The target was the CdiI immunity protein domain-containing protein from Roseiarcus fermentans.

Target sequence: MEMAAPSDFYYLGSCFIRDDAPWGWNNFPEWAKQAIALTHLPPDKIESLKAFLDRILSSPDDKYVDSMWNEMGVSTIHVSPGGNSGGITRQWFTTIRELLDTVQVKSLE

Starting minibinder sequence: PSEAEVEATLKRLRKLVIQIIKARIEADRDRVLELFSQAKEAVAGKENASLRQMFKFITGVVDFALEDVEKRLARRAARQQ

Predicted structure:
Amino acid sequence: MEMAAPSDFYYLGSCFIRDDAPWGWNNFPEWAKQAIALTHLPPDKIESLKAFLDRILSSPDDKYVDSMWNEMGVSTIHVSPGGNSGGITRQWFTTIRELLDTVQVKSLE
Amino acid sequence: PSEAEVEATLKRLRKLVIQIIKARIEADRDRVLELFSQAKEAVAGKENASLRQMFKFITGVVDFALEDVEKRLARRAARQQ
């Protein structure tokens, strides 16, 4: 059974889309840190997002993980393996999941 | 649609996403709705898998932005009473 991705998952993906050369950043962790900060998600949404990512990462199937990366939409702004990543999308989700524990995100009022 | 048309449309949609994020930050509900309408028009009549996927993505972004903005506007209204 496929579960629909939550709207905050899509929103996180959208925050990776930058007009001012998001690819000009030197590495994925810094790009992801900036995207997470731009979400301005409240703490309860951060916790639900972490739980959703944990569920993705619990799957041993790299093709499923690749499909979820494509669902998040970041692939629309750079080349994506589309289901043959060799585990790179799992590494990218793992990086995001770890950063969600450490990046301070100021929610909007 | 041609490859060139698809790429031009994806570029338009990417710019709309950036504007939706700004509109959410500014709590501008009408602007989020207008930008979503522009995304609908941009893909109208264009059968293409990448455009369908991008539009599904944008729909999720808009859904989040509207929920967030509506809650923030309600909180602002409550504080003014």
């Amino acid at each position: 059974m496929e579960m629909a991705a939550p709207s905050d998952f899509y929103y996180l993906g959208s925050c990776f889309i930058r007009d001012d050369a998001p690819w000009g950043w030197n590495n994925f962790p810094e790009w992801a840190k900036q995207a997470i900060a731009l979400t301005h998600l409240p703490p309860d949404k951060i916790e639900s997002l972490k739980a959703f990512l944990d569920r993705i990462l619990s799957s041993p199937d790299d093709k499923y993980v690749d499909s979820m990366w494509n669902e998040m939409g970041v692939s629309t702004i750079h080349v994506s393996p589309g289901g043959n990543s060799g585990g790179i999308t799992r590494q990218w989700f793992t990086t995001i999941r770890e950063l969600l524990d450490t990046v301070q995100v100021k929610s909007l009022e | 649609p041609s490859e060139a048309e698809v790429e031009a449309t994806l570029k338009r949609l990417r710019k709309l996403v950036i504007q939706i994020i700004k509109a959410r930050i500014e709590a501008d509900r009408d602007r989020v709705l207008e930008l979503f309408s522009q995304a609908k028009e941009a893909v109208a009549g264009k059968e293409n898998a990448s455009l369908r996927q991008m539009f599904k993505f944008i729909t999720g972004v808009v859904d989040f932005a509207l929920e967030d903005v509506e809650k923030r506007l309600a909180r602002r209204a409550a504080r003014q009473q």

Every structure and binding outcome described here was predicted by computation, not measured.

## Variant 1: E67P

When E67P was applied to the binder, predicted binding stayed about flat. E67, in helix 3, had only grazed the target's S7, and proline made no lasting contact. Binder I25 also lost touch with target L108. Proline can strain a helix, but no clear cost appeared, and the starting design remained the reference.

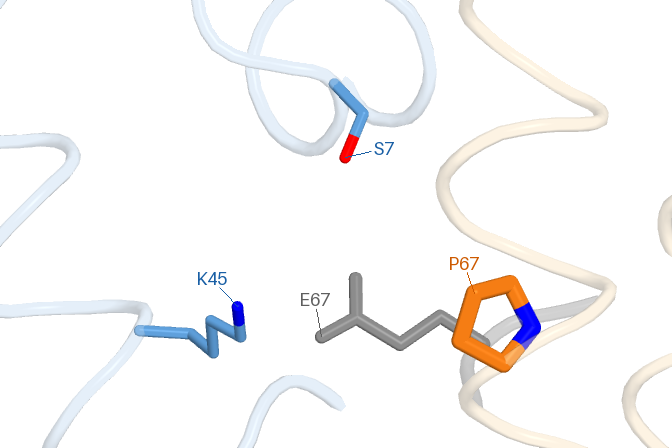
E67P near target S7 and K45, with the old side chain gray, the new one orange and target residues blue. The close-ups each come from a single predicted structure, whose polar contacts are dashed; a bond that most other predictions lack is treated as absent in the text.

## Variant 2: I25V/M54I

Following I25V/M54I, the modelled complex was less stable. In helix 1, I25 had rested against the target's H40 and L108, which the shorter valine scarcely reached. In helix 3, position 54 went from brushing target T76 to packing against I77, whose backbone also gained a hydrogen bond from binder R14. The loss at position 25 may have outweighed these gains.

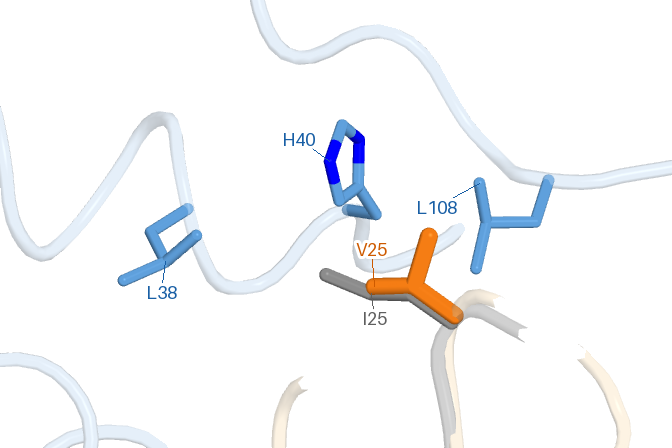
I25V with target L38, H40 and L108.

## Variant 3: F64H/R75K

F64H/R75K, within the binding region, strongly disfavored predicted binding, and the binder could not be placed reliably. F64 in helix 3 had lain against the target's S7, D8, Y11 and L41, whereas R75 only skimmed L108 and E109. Putting a smaller, more polar ring at 64 was the likelier cause, though the mutations were not separated.

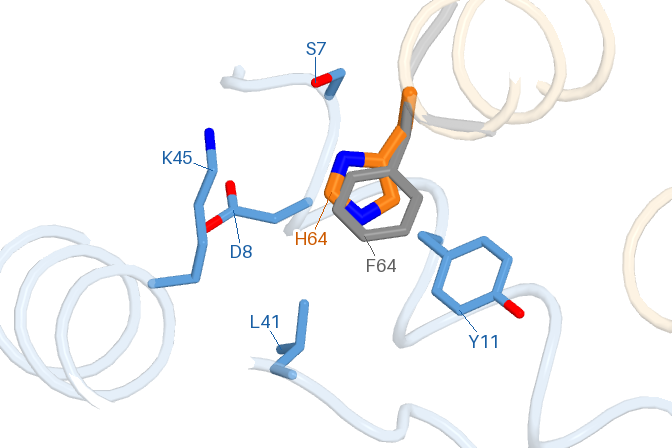
F64H overlaid on the earlier design's pose, with target S7, D8, Y11, L41 and K45.

## Variant 4: R24V/I25Q

Following R24V/I25Q, the binder was predicted to bind much less tightly. R24 in helix 1 had hydrogen-bonded to the target's Y11 and the backbone of T39 and H40, while lying against Y11 and L108. Valine kept only the packing with Y11, and binder Q25 retained target L108 but not H40. The loss of arginine's reach and hydrogen bonds probably mattered most.

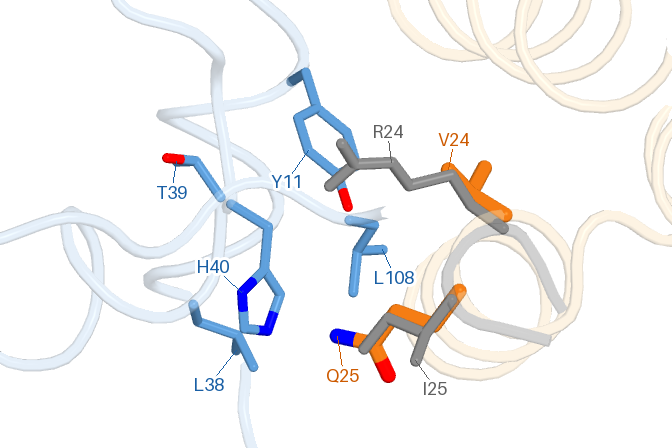
R24V/I25Q with target Y11, L38, T39, H40 and L108.

## Variant 5: R24E/R75K

With R24E/R75K, predicted affinity fell sharply, and no dependable binding mode emerged. Arginine can donate hydrogen bonds to backbone carbonyls such as those of target T39 and H40, whereas a charged glutamate cannot. That mismatch seemed a better explanation than the conservative change at the binder's peripheral R75.

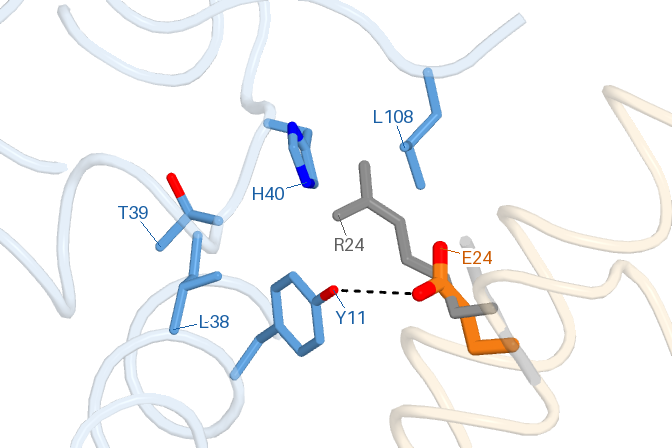
R24E with target Y11, L38, T39, H40 and L108.

## Variant 6: K71A

When K71A was applied, computed binding held roughly level. Neither lysine nor alanine at this helix 3 position engaged the target consistently, so the long side chain appeared dispensable. The reference was unchanged.

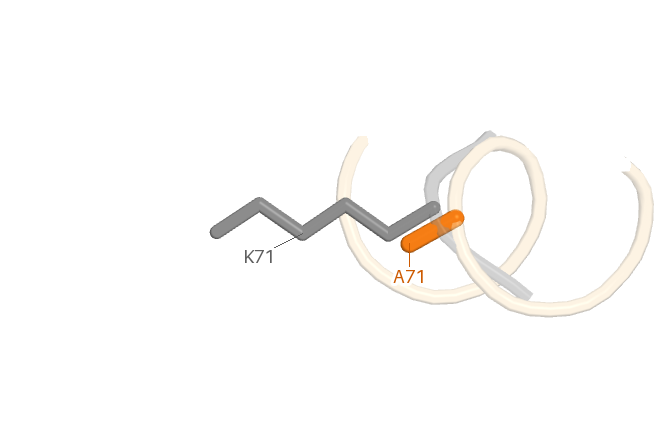
K71A, with no target residue close enough to draw.

## Variant 7: A49P

Following A49P, the modelled complex was about equally stable. Neither residue had a persistent contact with the target. Position 49 lay near the start of helix 3, where proline is usually easier to accommodate.

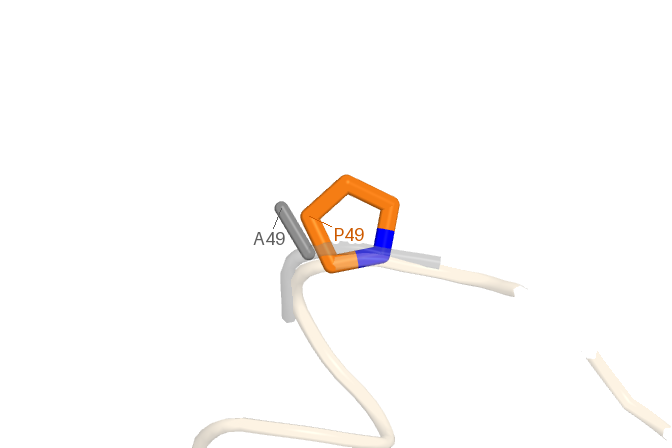
A49P, with no target residue within drawing range.

## Variant 8: I25E/K71A

I25E/K71A favored predicted binding, and this variant became the reference. E25 kept the contact with target L108 but lost H40, while position 71 stayed out of contact. Elsewhere, binder E67 formed a salt bridge with target K45, and binder R76 hydrogen-bonded to the backbone of target E109.

Because K71A alone had been neutral, the gain pointed to I25E or to the combination. The local contacts did not explain it, and a small shift in how the binder sat may have contributed.

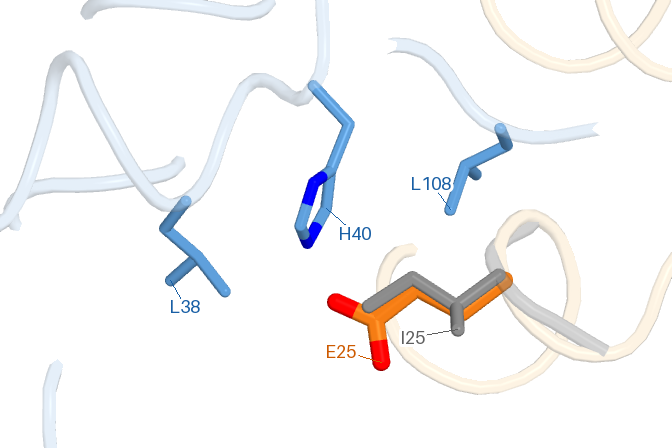
I25E with target L38, H40 and L108.

## Variant 9: R24M/V61I

Following R24M/V61I, the binder was expected to bind far less tightly, and its placement became uncertain. Methionine offered length but could not replace R24's hydrogen bonds to target Y11, T39 and H40. V61 in helix 3 had nestled against the target's Y10, Y11 and S14, where the larger isoleucine may have added crowding.

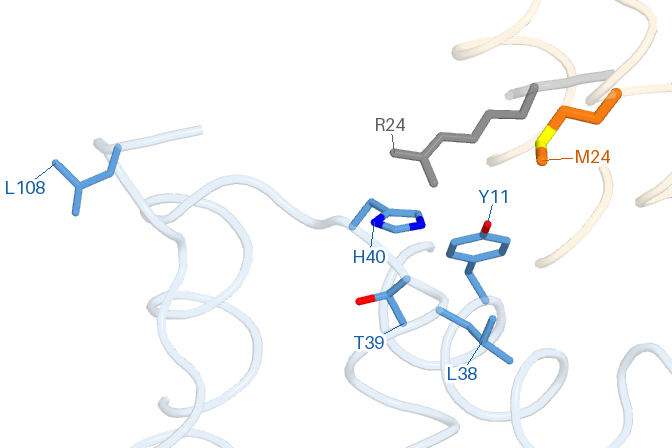
R24M with target Y11, L38, T39, H40 and L108.

## Variant 10: F57D/R75I

With F57D/R75I, expected affinity dropped steeply, leaving no trustworthy model of the complex. F57 in helix 3 had covered the target's Y10, G13, S14, M72, G73 and I77, while R75 had been marginal. Burying aspartate's charge against this largely uncharged patch was plausibly costly, though it was not tested alone.

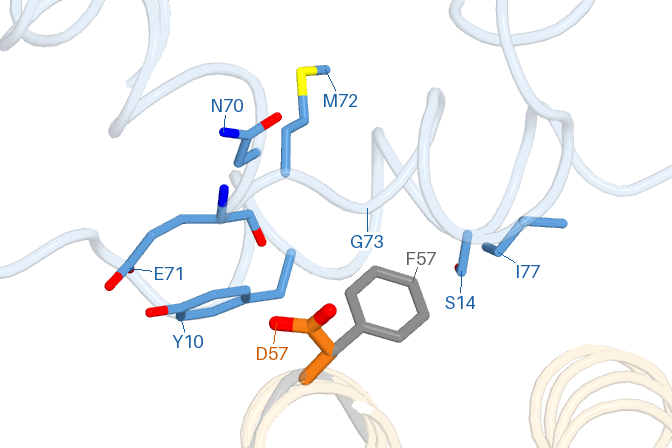
F57D overlaid on the earlier design's pose, with target Y10, S14, N70, E71, M72, G73 and I77.

## Variant 11: F64V

When F64V was applied, predicted binding went down. Valine still touched the target's S7 and Y11 but no longer reached D8 or L41. Binder I21 gained target L38, while binder I18 and V61 lost target I17 and Y10, respectively. This single mutation suggested that the site needed a large ring's coverage as well as hydrophobicity.

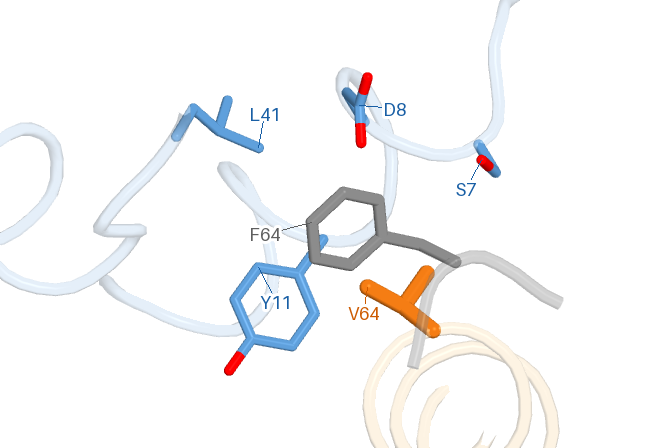
F64V with target S7, D8, Y11 and L41.

## Variant 12: V61H/E67D

Following V61H/E67D, the modelled complex was far less stable and had no well-defined arrangement. Histidine brought a bulky, polar ring to valine's place beside target Y10, Y11 and S14. Aspartate shortened the side chain that had formed the salt bridge with target K45. Either change could have contributed.

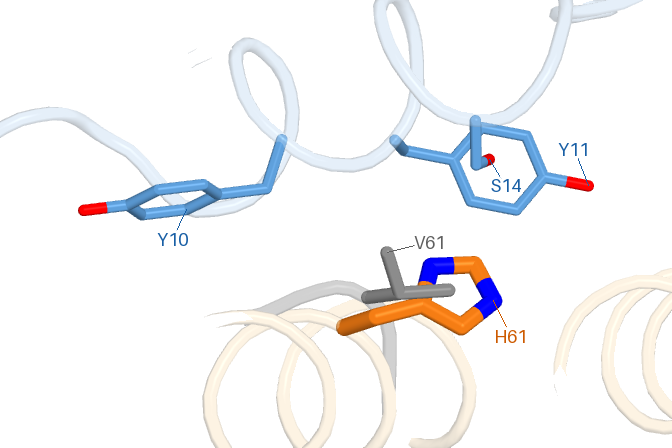
V61H overlaid on the earlier design's pose, with target Y10, Y11 and S14.

## Variant 13: I21R

I21R, in the binding face of helix 1, favored predicted binding and was carried into the reference. Isoleucine had touched the target's Y11 and S14. Arginine kept these contacts, extended to C15 and hydrogen-bonded to the backbone of S14 and I17. Binder I18 also gained contact with target R18.

Arginine's hydrocarbon stem apparently did the isoleucine's job while its tip reached backbone oxygens. A position that looked suited to a hydrophobic residue thus had polar partners within reach.

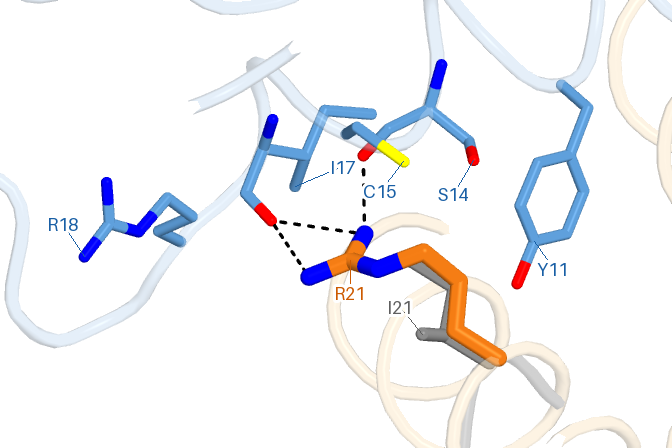
I21R with target Y11, S14, C15, I17 and R18.

## Variant 14: R12E

Following R12E, the binder was predicted to bind about as tightly as the reference. This helix 1 position had no regular target partner before or after, which probably explained why reversing its charge was tolerated. Elsewhere, target E109 gained a salt bridge with binder R79 and lost contact with binder R72.

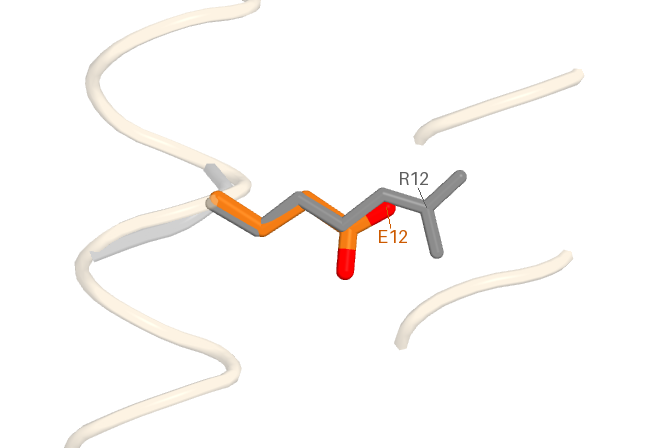
R12E, with no target residue near enough to show.

## Variant 15: E70D

With E70D, predicted affinity stayed about where it was. The mutation shortened an acidic side chain in helix 3, and neither version made sustained contact with the target. Binder Q53 gained some packing against target N70, without evident benefit.

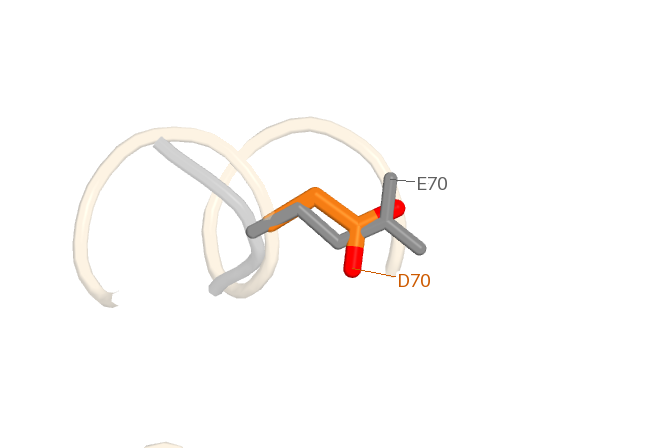
E70D, with no target residue close enough to draw.

## Variant 16: R14M/R24Y

When R14M/R24Y was applied, computed binding went down sharply. Position 14 in helix 1 traded the target's I17 and I77 for T76. Y24 still lay against target Y11 and L108 but made none of arginine's hydrogen bonds.

Binder E25 lost target L108, and binder E67 lost its salt bridge with K45. New contacts from binder Q53 and K56 to target N70 and E71 did not compensate. Packing alone again seemed insufficient at position 24, though R14M may have shared the blame.

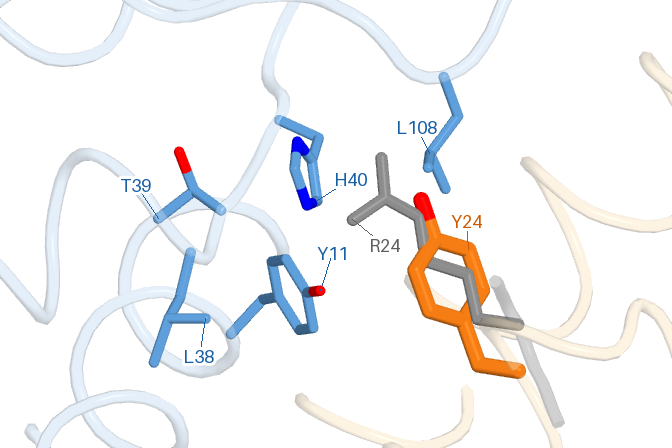
R24Y with target Y11, L38, T39, H40 and L108.

## Variant 17: Q53E/D68E

Following Q53E/D68E, both in helix 3, the modelled complex was less stable. Q53 had hydrogen-bonded to the backbone of target N70, and glutamate, lacking the amide donor, disengaged. Position 68 only brushed target L108 either way. Binder R79 gained a salt bridge with target E109, while binder E67 lost its bridge to K45. Losing the amide and placing negative charge near target E71 offered a plausible explanation.

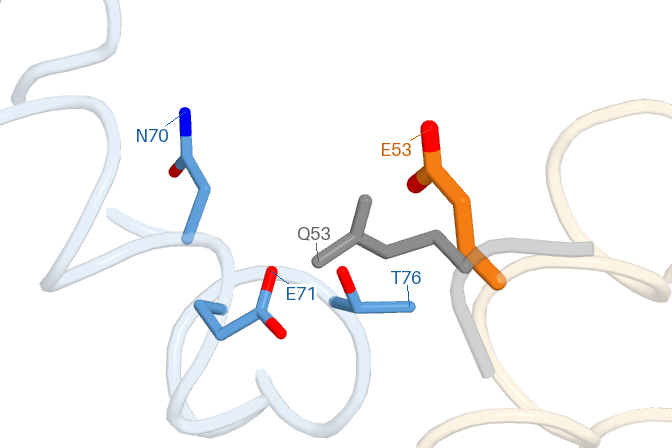
Q53E with target N70, E71 and T76.

## Variant 18: F57V/D68S

F57V/D68S, within the binding region, favored predicted binding and gave a new reference. F57 had spread over the target's Y10, G13, S14, I17, M72 and G73, but valine touched only Y10. Position 68 gave up its faint contact with target L108. Binder R21 lost its packing against target S14, and binder V61 lost Y10 and S14.

In exchange, binder Q53 settled against target E71 and hydrogen-bonded to its backbone, and binder K56 reached target M3. A smaller, still nonpolar residue at 57 may have let helix 3 reseat, but neither mutation could be credited alone.

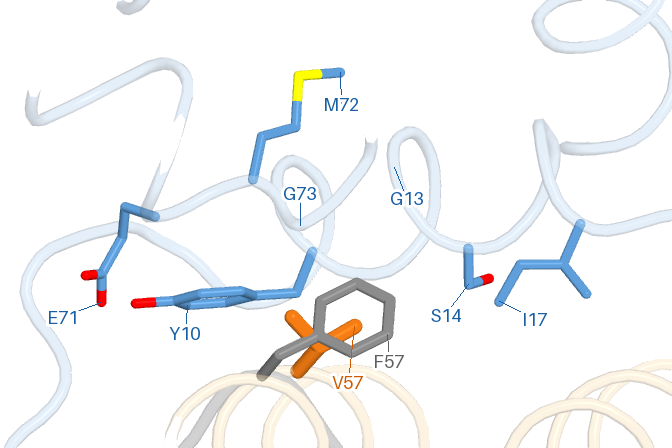
F57V with target Y10, G13, S14, I17, E71, M72 and G73.

## Variant 19: K56R/V57M

Following K56R/V57M, the binder was expected to bind about as tightly as the reference. R56 preserved lysine's salt bridge with target E71 but exchanged packing against M3, Y10 and E71 for M1. M57 touched target S14 as well as Y10, and binder Q53 regained its hydrogen bond to the backbone of target N70. These changes apparently balanced, and the pair was not kept.

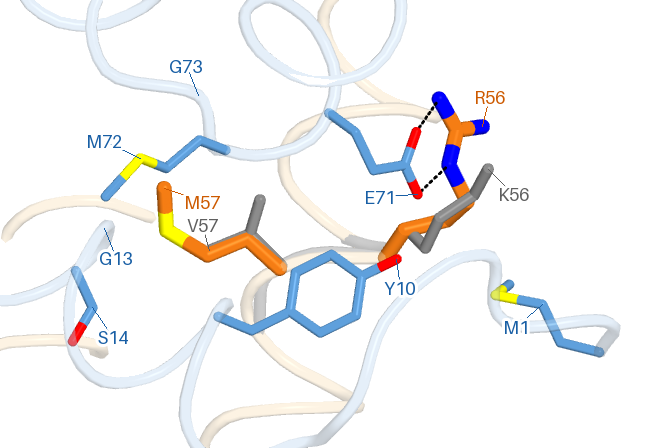
K56R/V57M with target M1, Y10, G13, S14, E71, M72 and G73.

## The final design and the target's preferences

The best design overall was variant 18, carrying I21R/I25E/F57V/D68S/K71A. Its interface was modelled with confidence, and its predicted binding was far better than that of the starting design.

Final sequence: PSEAEVEATLKRLRKLVIQIRKAREEADRDRVLELFSQAKEAVAGKENASLRQMFKVITGVVDFALESVEARLARRAARQQ

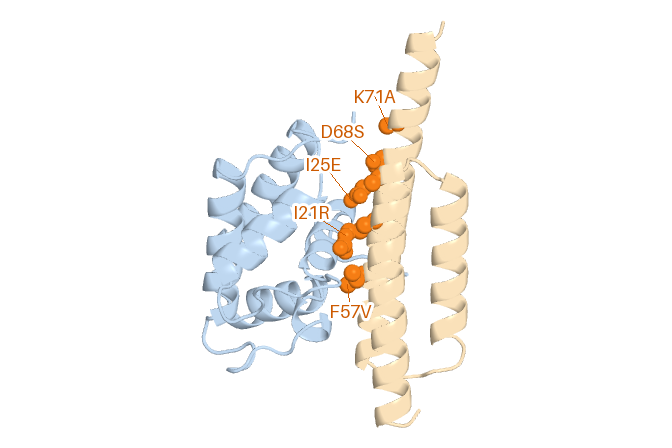
The whole final complex, with the target pale blue, the binder pale orange and side chains that differ from the start as orange spheres.

In helix 1, the predictions favored arginine at both 21 and 24, packing against target Y11 and hydrogen-bonding to the target's backbone. Every variant that replaced R24 fared far worse, although each carried a second mutation. Binder R14, V17 and I18 gathered around target I17, and glutamate was favored at 25, beside target H40 and L108.

In helix 3, the predictions favored a large hydrophobic ring at 64, a compact valine at 61 and a nonpolar residue at 57, which did not have to be aromatic. Around these, the preferred design used Q53 as a hydrogen-bond donor, and K56 and E67 as charge partners for target E71 and K45. Binder positions 12, 49, 70 and 71 tolerated the mutations tried.

The predictions argued against removing R24 or shrinking F64. Less certainly, since the evidence came from paired mutations, they also disfavored enlarging V61 or placing an acidic residue at 53 or 57.